# Designing a minibinder for peptide deformylase

The target is peptide deformylase from Amycolatopsis.

Target sequence: MRGVTVHAIRIAGDPVLHAPTREVVGFDEELRTLTEDMFETMYAAEGVGLAANQIGIDLRVFVYDCPDDEGNQHKGLVVNPRLETSEVPESMPDPDDDWEGCLSAPGESYPTGRASWAKVTGFDLEGQPIEVEGTGYFARCLQHETDHLDGYIYLDRLIGRYAREAKRMLKRNKWGVPGNSWLPEPADV

Starting binder: RVEDMSDEELEEFARHEPRRLAFAMDRVEDEEDKERIFRFLSAALGGRVTTERDLRRELPPRQ

The predicted pose of the binder on its target:
């Protein structure tokens, strides 16, 4: 289909973001169309990852087009992902290196602790098993997107003052309740 | 295509929309074109950006 669609992105507080997604059963044209829309939505939002529930679709699939710490770009998708990580640090995250943001909390960023290595296993669009492995920022992306599909957002991972600041931010923006979204707009001026 | 822009166009892009240029640069396949664009971003950010890690610190991508 030529008519790929950019979808509204749901903001923290929408129930679809806070419950686990349904596993994909059918590897069909509708799934393919969904992932095409997800890539276009991600690009319009200038993001490096997007989970289906961020556009209101309760299915276990995410897309990514994400750099690693060496500047190599990784592009793909994973259906029915299952995550394995190295140890997640319990110390305060480093505000110079551990920043994280989310299209479902637009314009915000907080230092967030993540494992330095992650591997996601799952399936491609044809139902074939795949593995995607990363370190550094790409590992952060894999953890972030898989969390979405488990019903978590990165704000749930914040500790100390960052958790308190995020709570105030949600109140200030009137987020954390159902009914908020935004529609990315492609640059066309 | 950012790799097809003139030096003047890239300079203006880097000055006014550095995050968008960095996003587009990440998707350029040719390494020489990437390095060319990176130099405009480095100049626009006052020389504080000399590595890919510096770029991510100054212009964090969104997830």
């Amino acid at each position: 289909m030529r008519g790929v669609t950019v979808h509204a992105i749901r903001i923290a507080g929408d129930p679809v973001l806070h419950a686990p997604t349904r596993e994909v059963v059918g590897f069909d044209e509708e799934l393919r169309t969904l992932t095409e829309d997800m890539f276009e939505t991600m690009y319009a939002a200038e993001g490096v990852g997007l989970a289906a529930n961020q556009i209101g679709i309760d299915l276990r699939v995410f897309v990514y087009d994400c750099p690693d710490d060496e500047g190599n770009q990784h592009k793909g998708l994973v259906v029915n992902p299952r995550l394995e990580t190295s140890e997640v640090p319990e110390s305060m995250p480093d505000p110079d290196d551990d920043w994280e943001g989310c299209l479902s909390a637009p314009g915000e960023s907080y230092p967030t602790g993540r494992a330095s290595w992650a591997k996601v296993t799952g399936f491609d669009l044809e139902g074939q098993p795949i593995e995607v492995e990363g370190t550094g920022y790409f590992a952060r992306c894999l953890q972030h997107e898989t969390d979405h599909l488990d019903g978590y957002i990165y704000l749930d991972r914040l500790i100390g003052r960052y958790a308190r600041e995020a709570k105030r931010m949600l109140k200030r923006n009137k987020w954390g309740v159902p009914g908020n979204s935004w529609l990315p707009e492609p640059a066309d001026v | 295509r950012v790799e097809d822009m003139s030096d003047e166009e890239l300079e203006e892009f880097a000055r006014h929309e550095p995050r968008r240029l960095a996003f587009a640069m990440d998707r350029v396949e040719d390494e020489e074109d990437k390095e060319r664009i990176f130099r405009f971003l480095s100049a626009a950010l006052g020389g504080r950006v000399t590595t890919e890690r510096d770029l991510r610190r100054e212009l964090p991508p969104r997830q």

All structures and outcomes here are computed, so every change in binding is a prediction, not a measurement.

## The binder's helices

Problem 1. In the starting binder, the first reference, R20 forms a salt bridge with target E46, F23 lies against target Y43, E46 and G47, and R57 grazes target D96. What does R20K/F23L/R57E do?

Solution. It is predicted to be harmful. The binder cannot be placed reliably, so contacts offer no explanation.

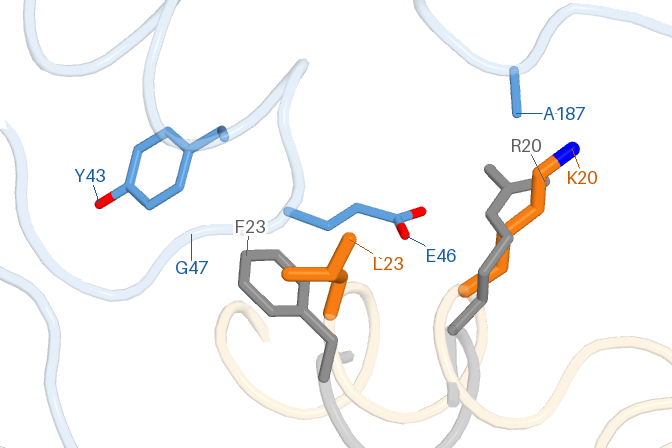
F23L and R20K, overlaid on the reference pose near target Y43, E46 and G47, with old side chains gray, new ones orange and target residues blue. Each close-up shows one of several predicted models, with close polar atoms joined by dashes; the description keeps to bonds found in a majority of the models.

Problem 2. Binder D26 grazes target P67 and Q73, E52 meets target G71, and R57 brushes target D96. How does D26E/E52K/R57Q fare?

Solution. The calculation disfavors it, yielding no dependable complex to show why.

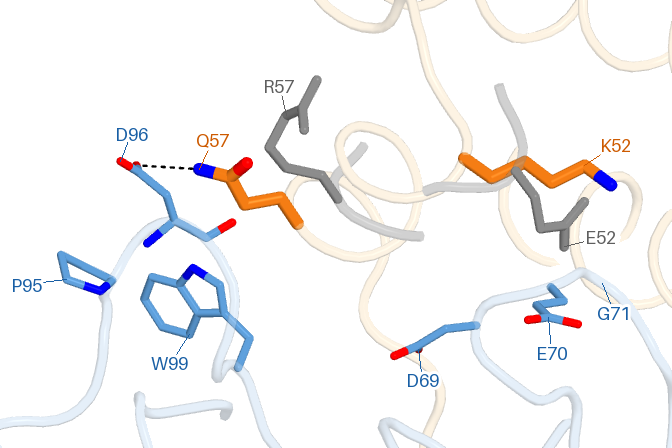
R57Q and E52K near target E70, G71 and D96.

Problem 3. Binder F23 rests on target Y43, E46 and G47, while K34 hydrogen-bonds to the target G71 backbone. What about F23L/K34E?

Solution. It is inferior by the score, and its placement is uncertain. Both designs with F23L lose, hinting that leucine replaces the ring poorly, though neither isolates it.

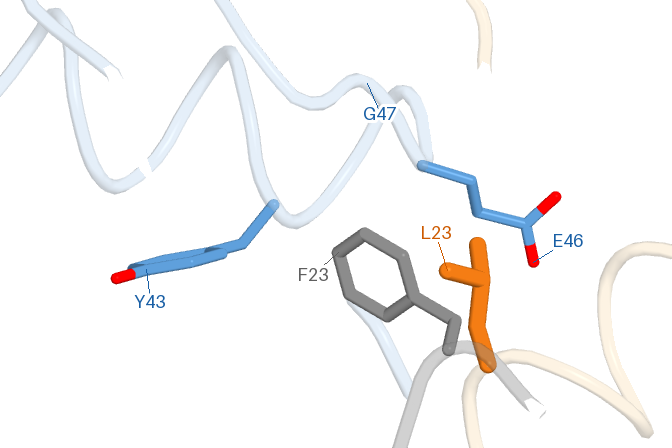
F23L beside target Y43, E46 and G47.

Problem 4. Binder R53 forms salt bridges with target D69 and D97, and R57 skims target D96. What follows from R53W/R57S?

Solution. The pair is predicted to be harmful. No trustworthy pose emerges, but removing positive charges beside acidic loops is plausibly costly.

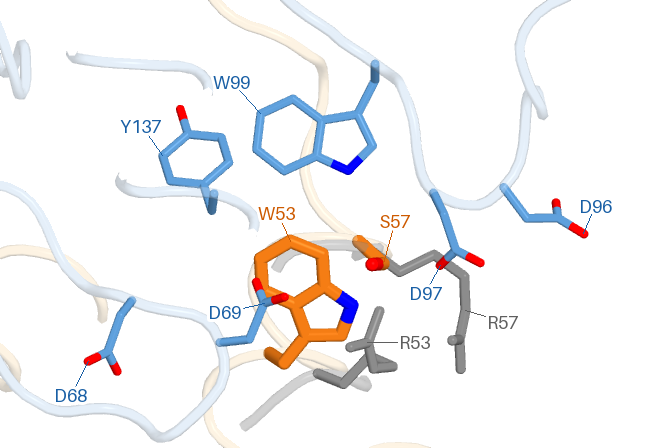
R53W and R57S, overlaid on the reference pose near target D69, D96 and D97.

## The binder's tail and adjoining helices

Problem 5. Binder K34 and E52 contact target G71, while R62 touches target L103 and shares a backbone hydrogen bond with target V48. How does K34Y/E52L/R62E compare?

Solution. It is disfavored by the calculation. Without a credible pose, the cause stays open.

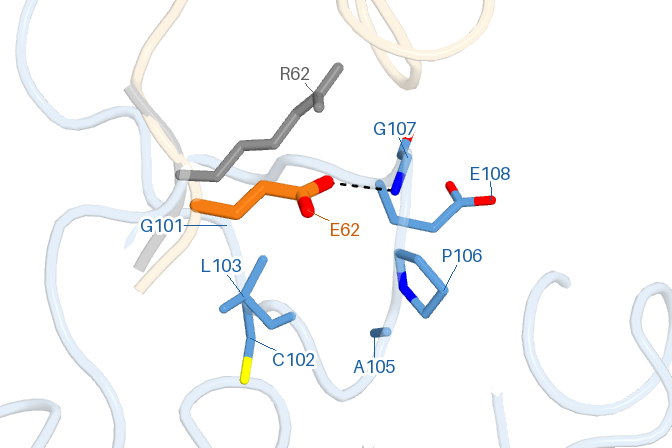
R62E near target G101, L103 and G107.

Problem 6. Binder R27 pairs with target D65, and Q63 sits among target V48, Y137 and H144. What does R27Y/Q63E do?

Solution. This design is inferior by the score, so the start remains the reference. Its geometry is unresolved, although added net negative charge may suit this acidic target poorly.

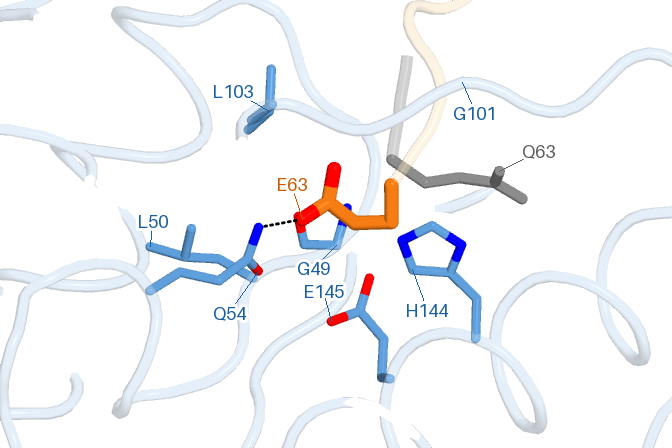
Q63E near target G101, H144 and E145.

Problem 7. Binder F23 covers target Y43, E46 and G47, and E52 touches target G71. What about F23W/E52H?

Solution. The calculation strongly favors it, and it becomes the reference. W23 still lies against target Y43 and adds hydrogen bonding to the E46 and G47 backbone, while H52 reaches target E70 and G71. Binder R53 gains a backbone hydrogen bond with target D69. Tryptophan's ring NH and the removal of an acid near target E70 could both contribute.

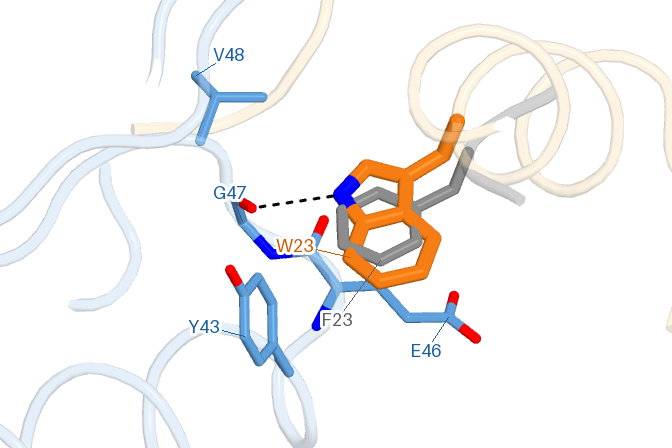
F23W beside target Y43, E46 and G47.

Problem 8. Binder D26 now rests on target P67, and Q63 hydrogen-bonds to target G101, L103 and Y137. How does D26F/Q63M fare?

Solution. It is predicted to be harmful. F26 stays on target P67, and M63 nestles among target V48, Y137, R140, C141 and H144. Lost hydrogen bonds, including those to target D65, D69 and L103, may outweigh that packing.

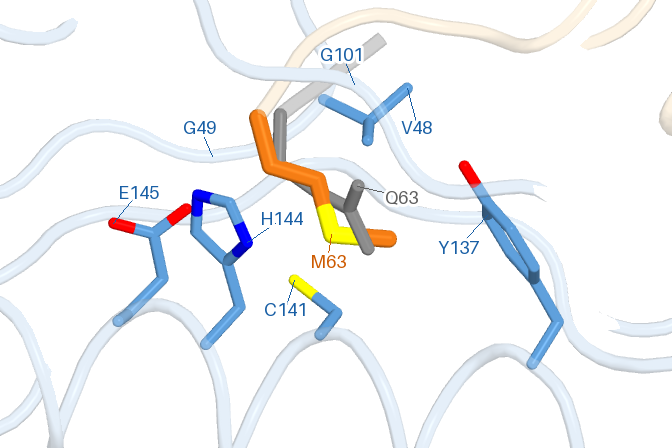
Q63M among target V48, Y137, C141 and H144.

Problem 9. Binder P61 touches target V48, P67 and Y137, R62 bonds to the target V48 backbone, and Q63 lies against target Y137, C141 and H144. What follows from P61L/R62P/Q63M?

Solution. Far superior by the score, this becomes the reference. L61 retains target V48 and Y137, P62 keeps the backbone bond and adds target L103, and M63 fills the same pocket as in design 8. Proline may stiffen the tail usefully. Since Q63M also appears in a losing design, it cannot take sole credit.

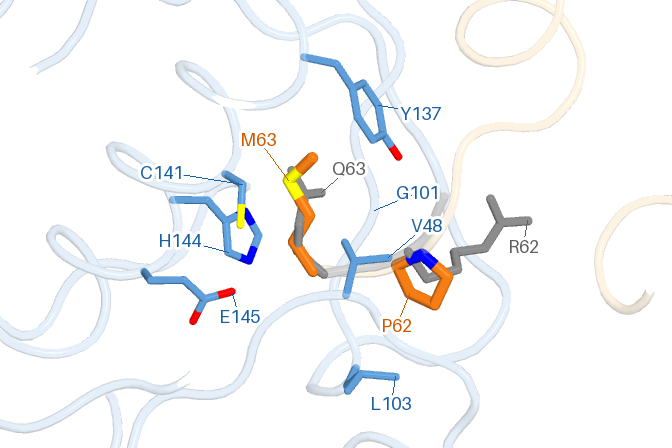
Q63M and R62P near target V48, L103 and H144.

Problem 10. Binder R20 pairs with target E46, K34 grazes target G71, and P62 contacts target V48 and L103. How does R20M/K34Q/P62E compare?

Solution. It is predicted to be very harmful. M20 only brushes target V48, Q34 has no lasting partner, and E62 lies along target G101 to L103, hydrogen-bonding to the G107 backbone. Losing the salt bridge to target E46 is a plausible cause.

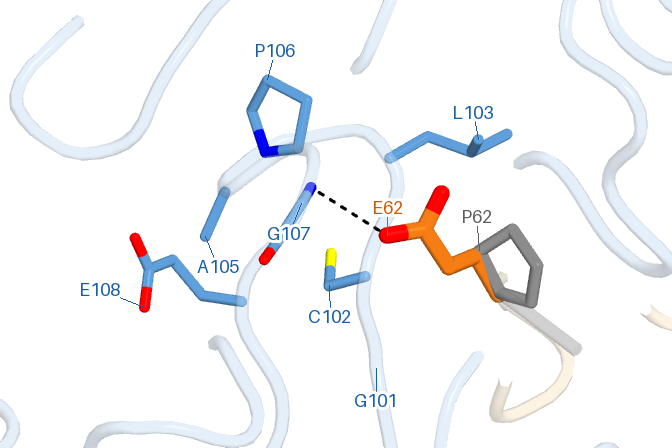
P62E near target G101, C102, L103 and G107.

Problem 11. Binder R56 leans on target P67 and Y137, and P62 meets target V48 and L103. What does R56F/P62E do?

Solution. It is predicted to be harmless but no advance, so the reference stands. F56 adds target D68 and D69, while E62 repeats its contacts from design 10. That design's large loss therefore probably owes more to R20M or K34Q.

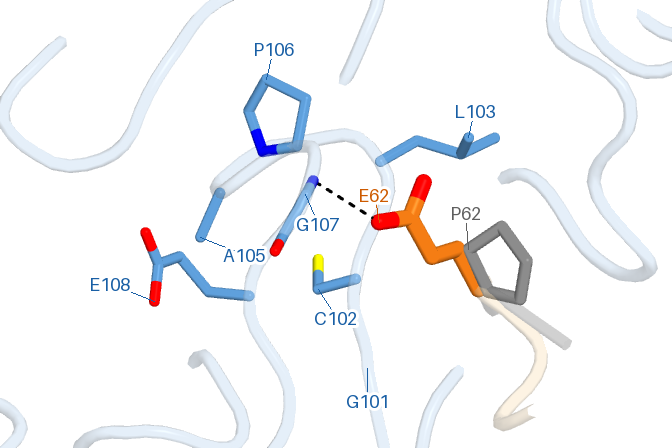
P62E beside the target loop from G101 to E108.

## Around the target's acidic loops

Problem 12. Binder D26 touches target P67, while L41 has no stable target partner. What about D26F/L41I?

Solution. The calculation disfavors it. F26 spans target P67 and G71, and I41 still lacks a partner. Binder R53 loses its backbone bond with target D69, and R56 leaves target P67, suggesting an unhelpful shift in helix packing.

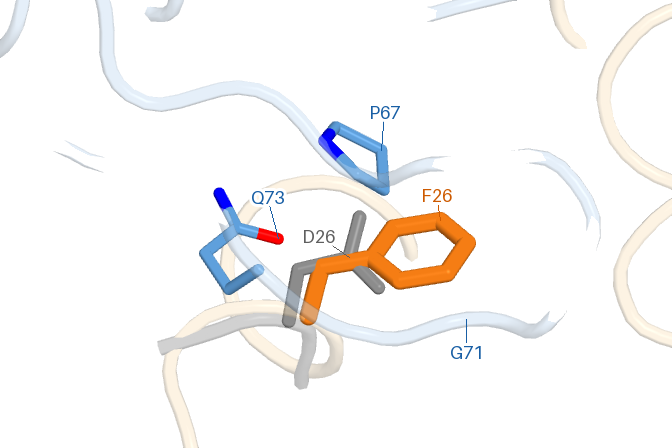
D26F near target P67, G71 and Q73.

Problem 13. Binder D26 and R56 both meet target P67, and R56 also meets target Y137. How does D26F/R56L fare?

Solution. It is predicted to be helpful and becomes the reference. F26 again spans target P67 and G71, while L56 keeps both of arginine's partners. Two nonpolar side chains may enclose the proline well. D26F loses in designs 8 and 12, so any benefit seems to depend on the accompanying substitution.

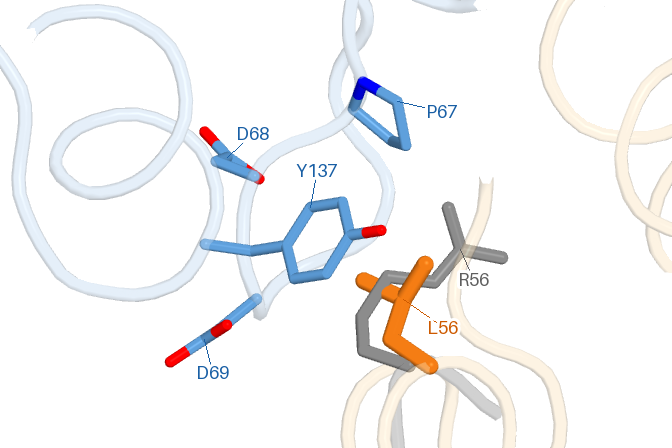
R56L near target P67 and Y137.

Problem 14. Binder R27 now touches target Y43, and H52 lies on target E70 and G71, hydrogen-bonding to the E70 backbone. What follows from R27L/H52Y?

Solution. The design is superior by the score, and both substitutions carry forward. L27 meets target Q73, while Y52 covers target E70 and G71 without the hydrogen bond. A larger ring may fit this loop better, but the contacts do not clearly explain the gain.

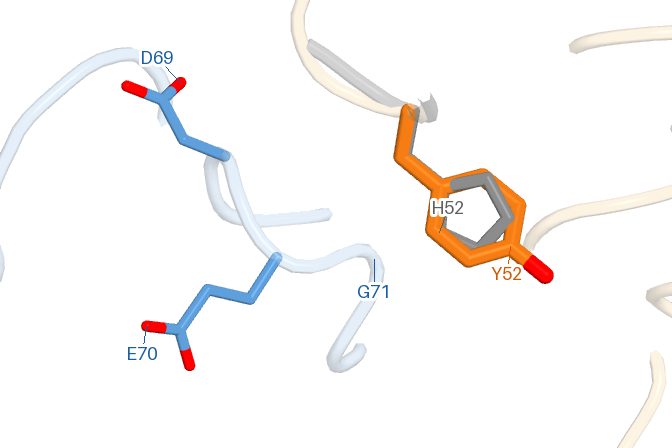
H52Y beside target D69, E70 and G71.

Problem 15. Binder L27 touches target Q73, and R57 now forms a salt bridge with target D97. How does L27K/R57A compare?

Solution. It is about level by the score, leaving the reference unchanged. K27 and A57 keep the same neighbours, and the lost bridge to target D97 appears dispensable here.

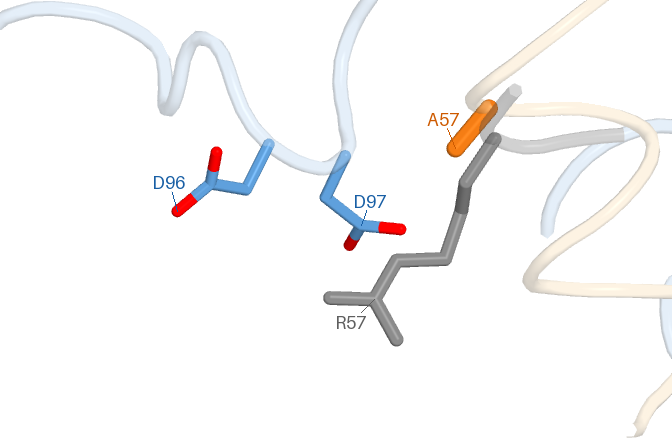
R57A near target D96 and D97.

Problem 16. Binder R53 holds target D69 through a salt bridge and a backbone hydrogen bond, and L56 contacts target P67 and Y137. What does R53S/L56Y do?

Solution. The calculation strongly disfavors it. S53 keeps the backbone bond but loses the bridge, Y56 retains leucine's partners, and binder F26 and K34 let go of target G71. Design 15 loses the same bridge harmlessly, and design 11 tolerates a ring at binder position 56, so neither feature alone is a sure explanation. Removing arginine entirely, crowding by tyrosine, or both may matter.

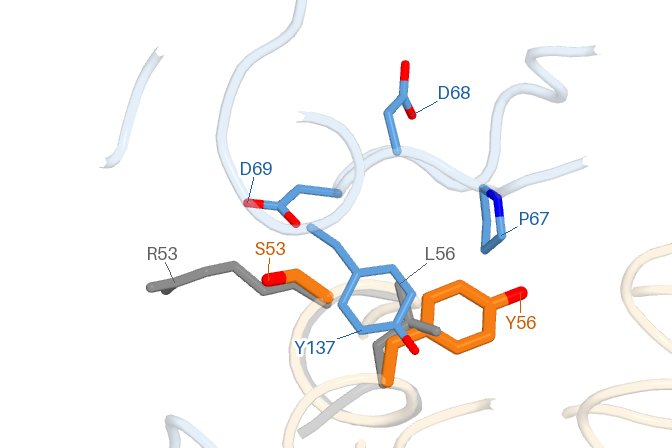
L56Y and R53S near target P67, D69 and Y137.

## The target's Y43 patch and H144 pocket

Problem 17. Binder W23 contacts target Y43, E46, G47 and V189, while M63 sits among target V48, Y137, R140, C141 and H144. What about W23V/M63R?

Solution. It is far inferior by the score. V23 retains only target E46. R63 stays in the pocket and hydrogen-bonds to target Y137, but no longer packs against it or R140. Losing the ring and burying a charge are both plausible costs.

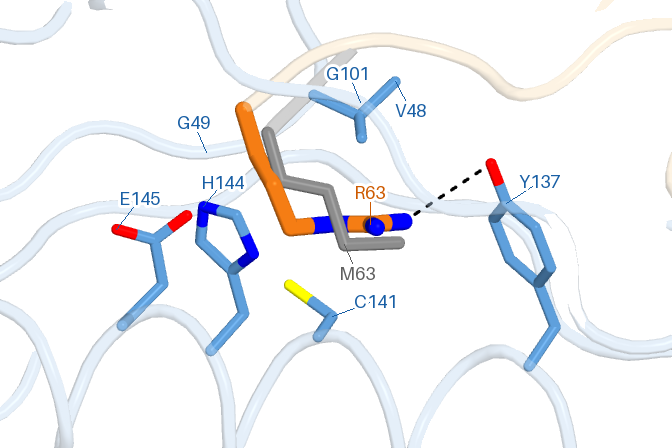
M63R among target V48, Y137, C141 and H144.

## The whole interface

Design 14 is the best overall, with a confidently modelled interface and predicted binding far better than the start's. It carries F23W/D26F/R27L/E52Y/R56L/P61L/R62P/Q63M.

Final binder: RVEDMSDEELEEFARHEPRRLAWAMFLVEDEEDKERIFRFLSAALGGRVTTYRDLLRELPLPM

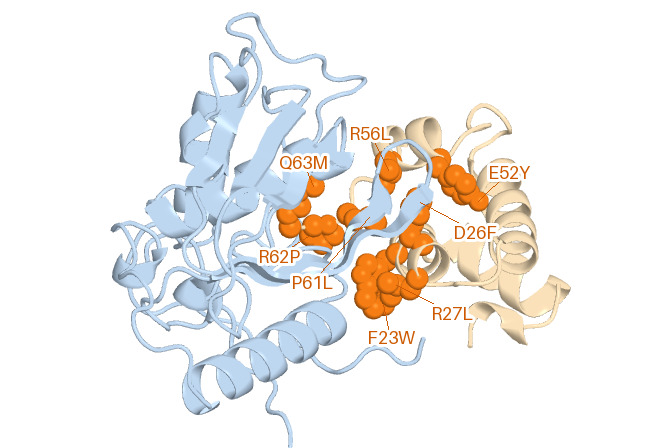
The final complex, with the target pale blue, the binder pale orange and side chains that differ from the start as orange spheres.

The predictions favor a nonpolar binder tail, L61, P62 and M63, whose backbone hydrogen-bonds to target V48, G101, L103 and Y137 while methionine fills the pocket by target C141 and H144. On the binder's helices, they favor tryptophan at 23 against target Y43 and G47, phenylalanine at 26 with leucine at 56 around target P67, and an aromatic ring at 52 over target E70 and G71. They also favor keeping binder R20 and R53 opposite target E46 and D69, whereas binder positions 27 and 57 appear more tolerant.

The calculation disfavors designs that shrink binder position 23, replace R20 or R53, or put a charged side chain at 63. Because the substitutions always come in groups, each of these preferences remains an inference.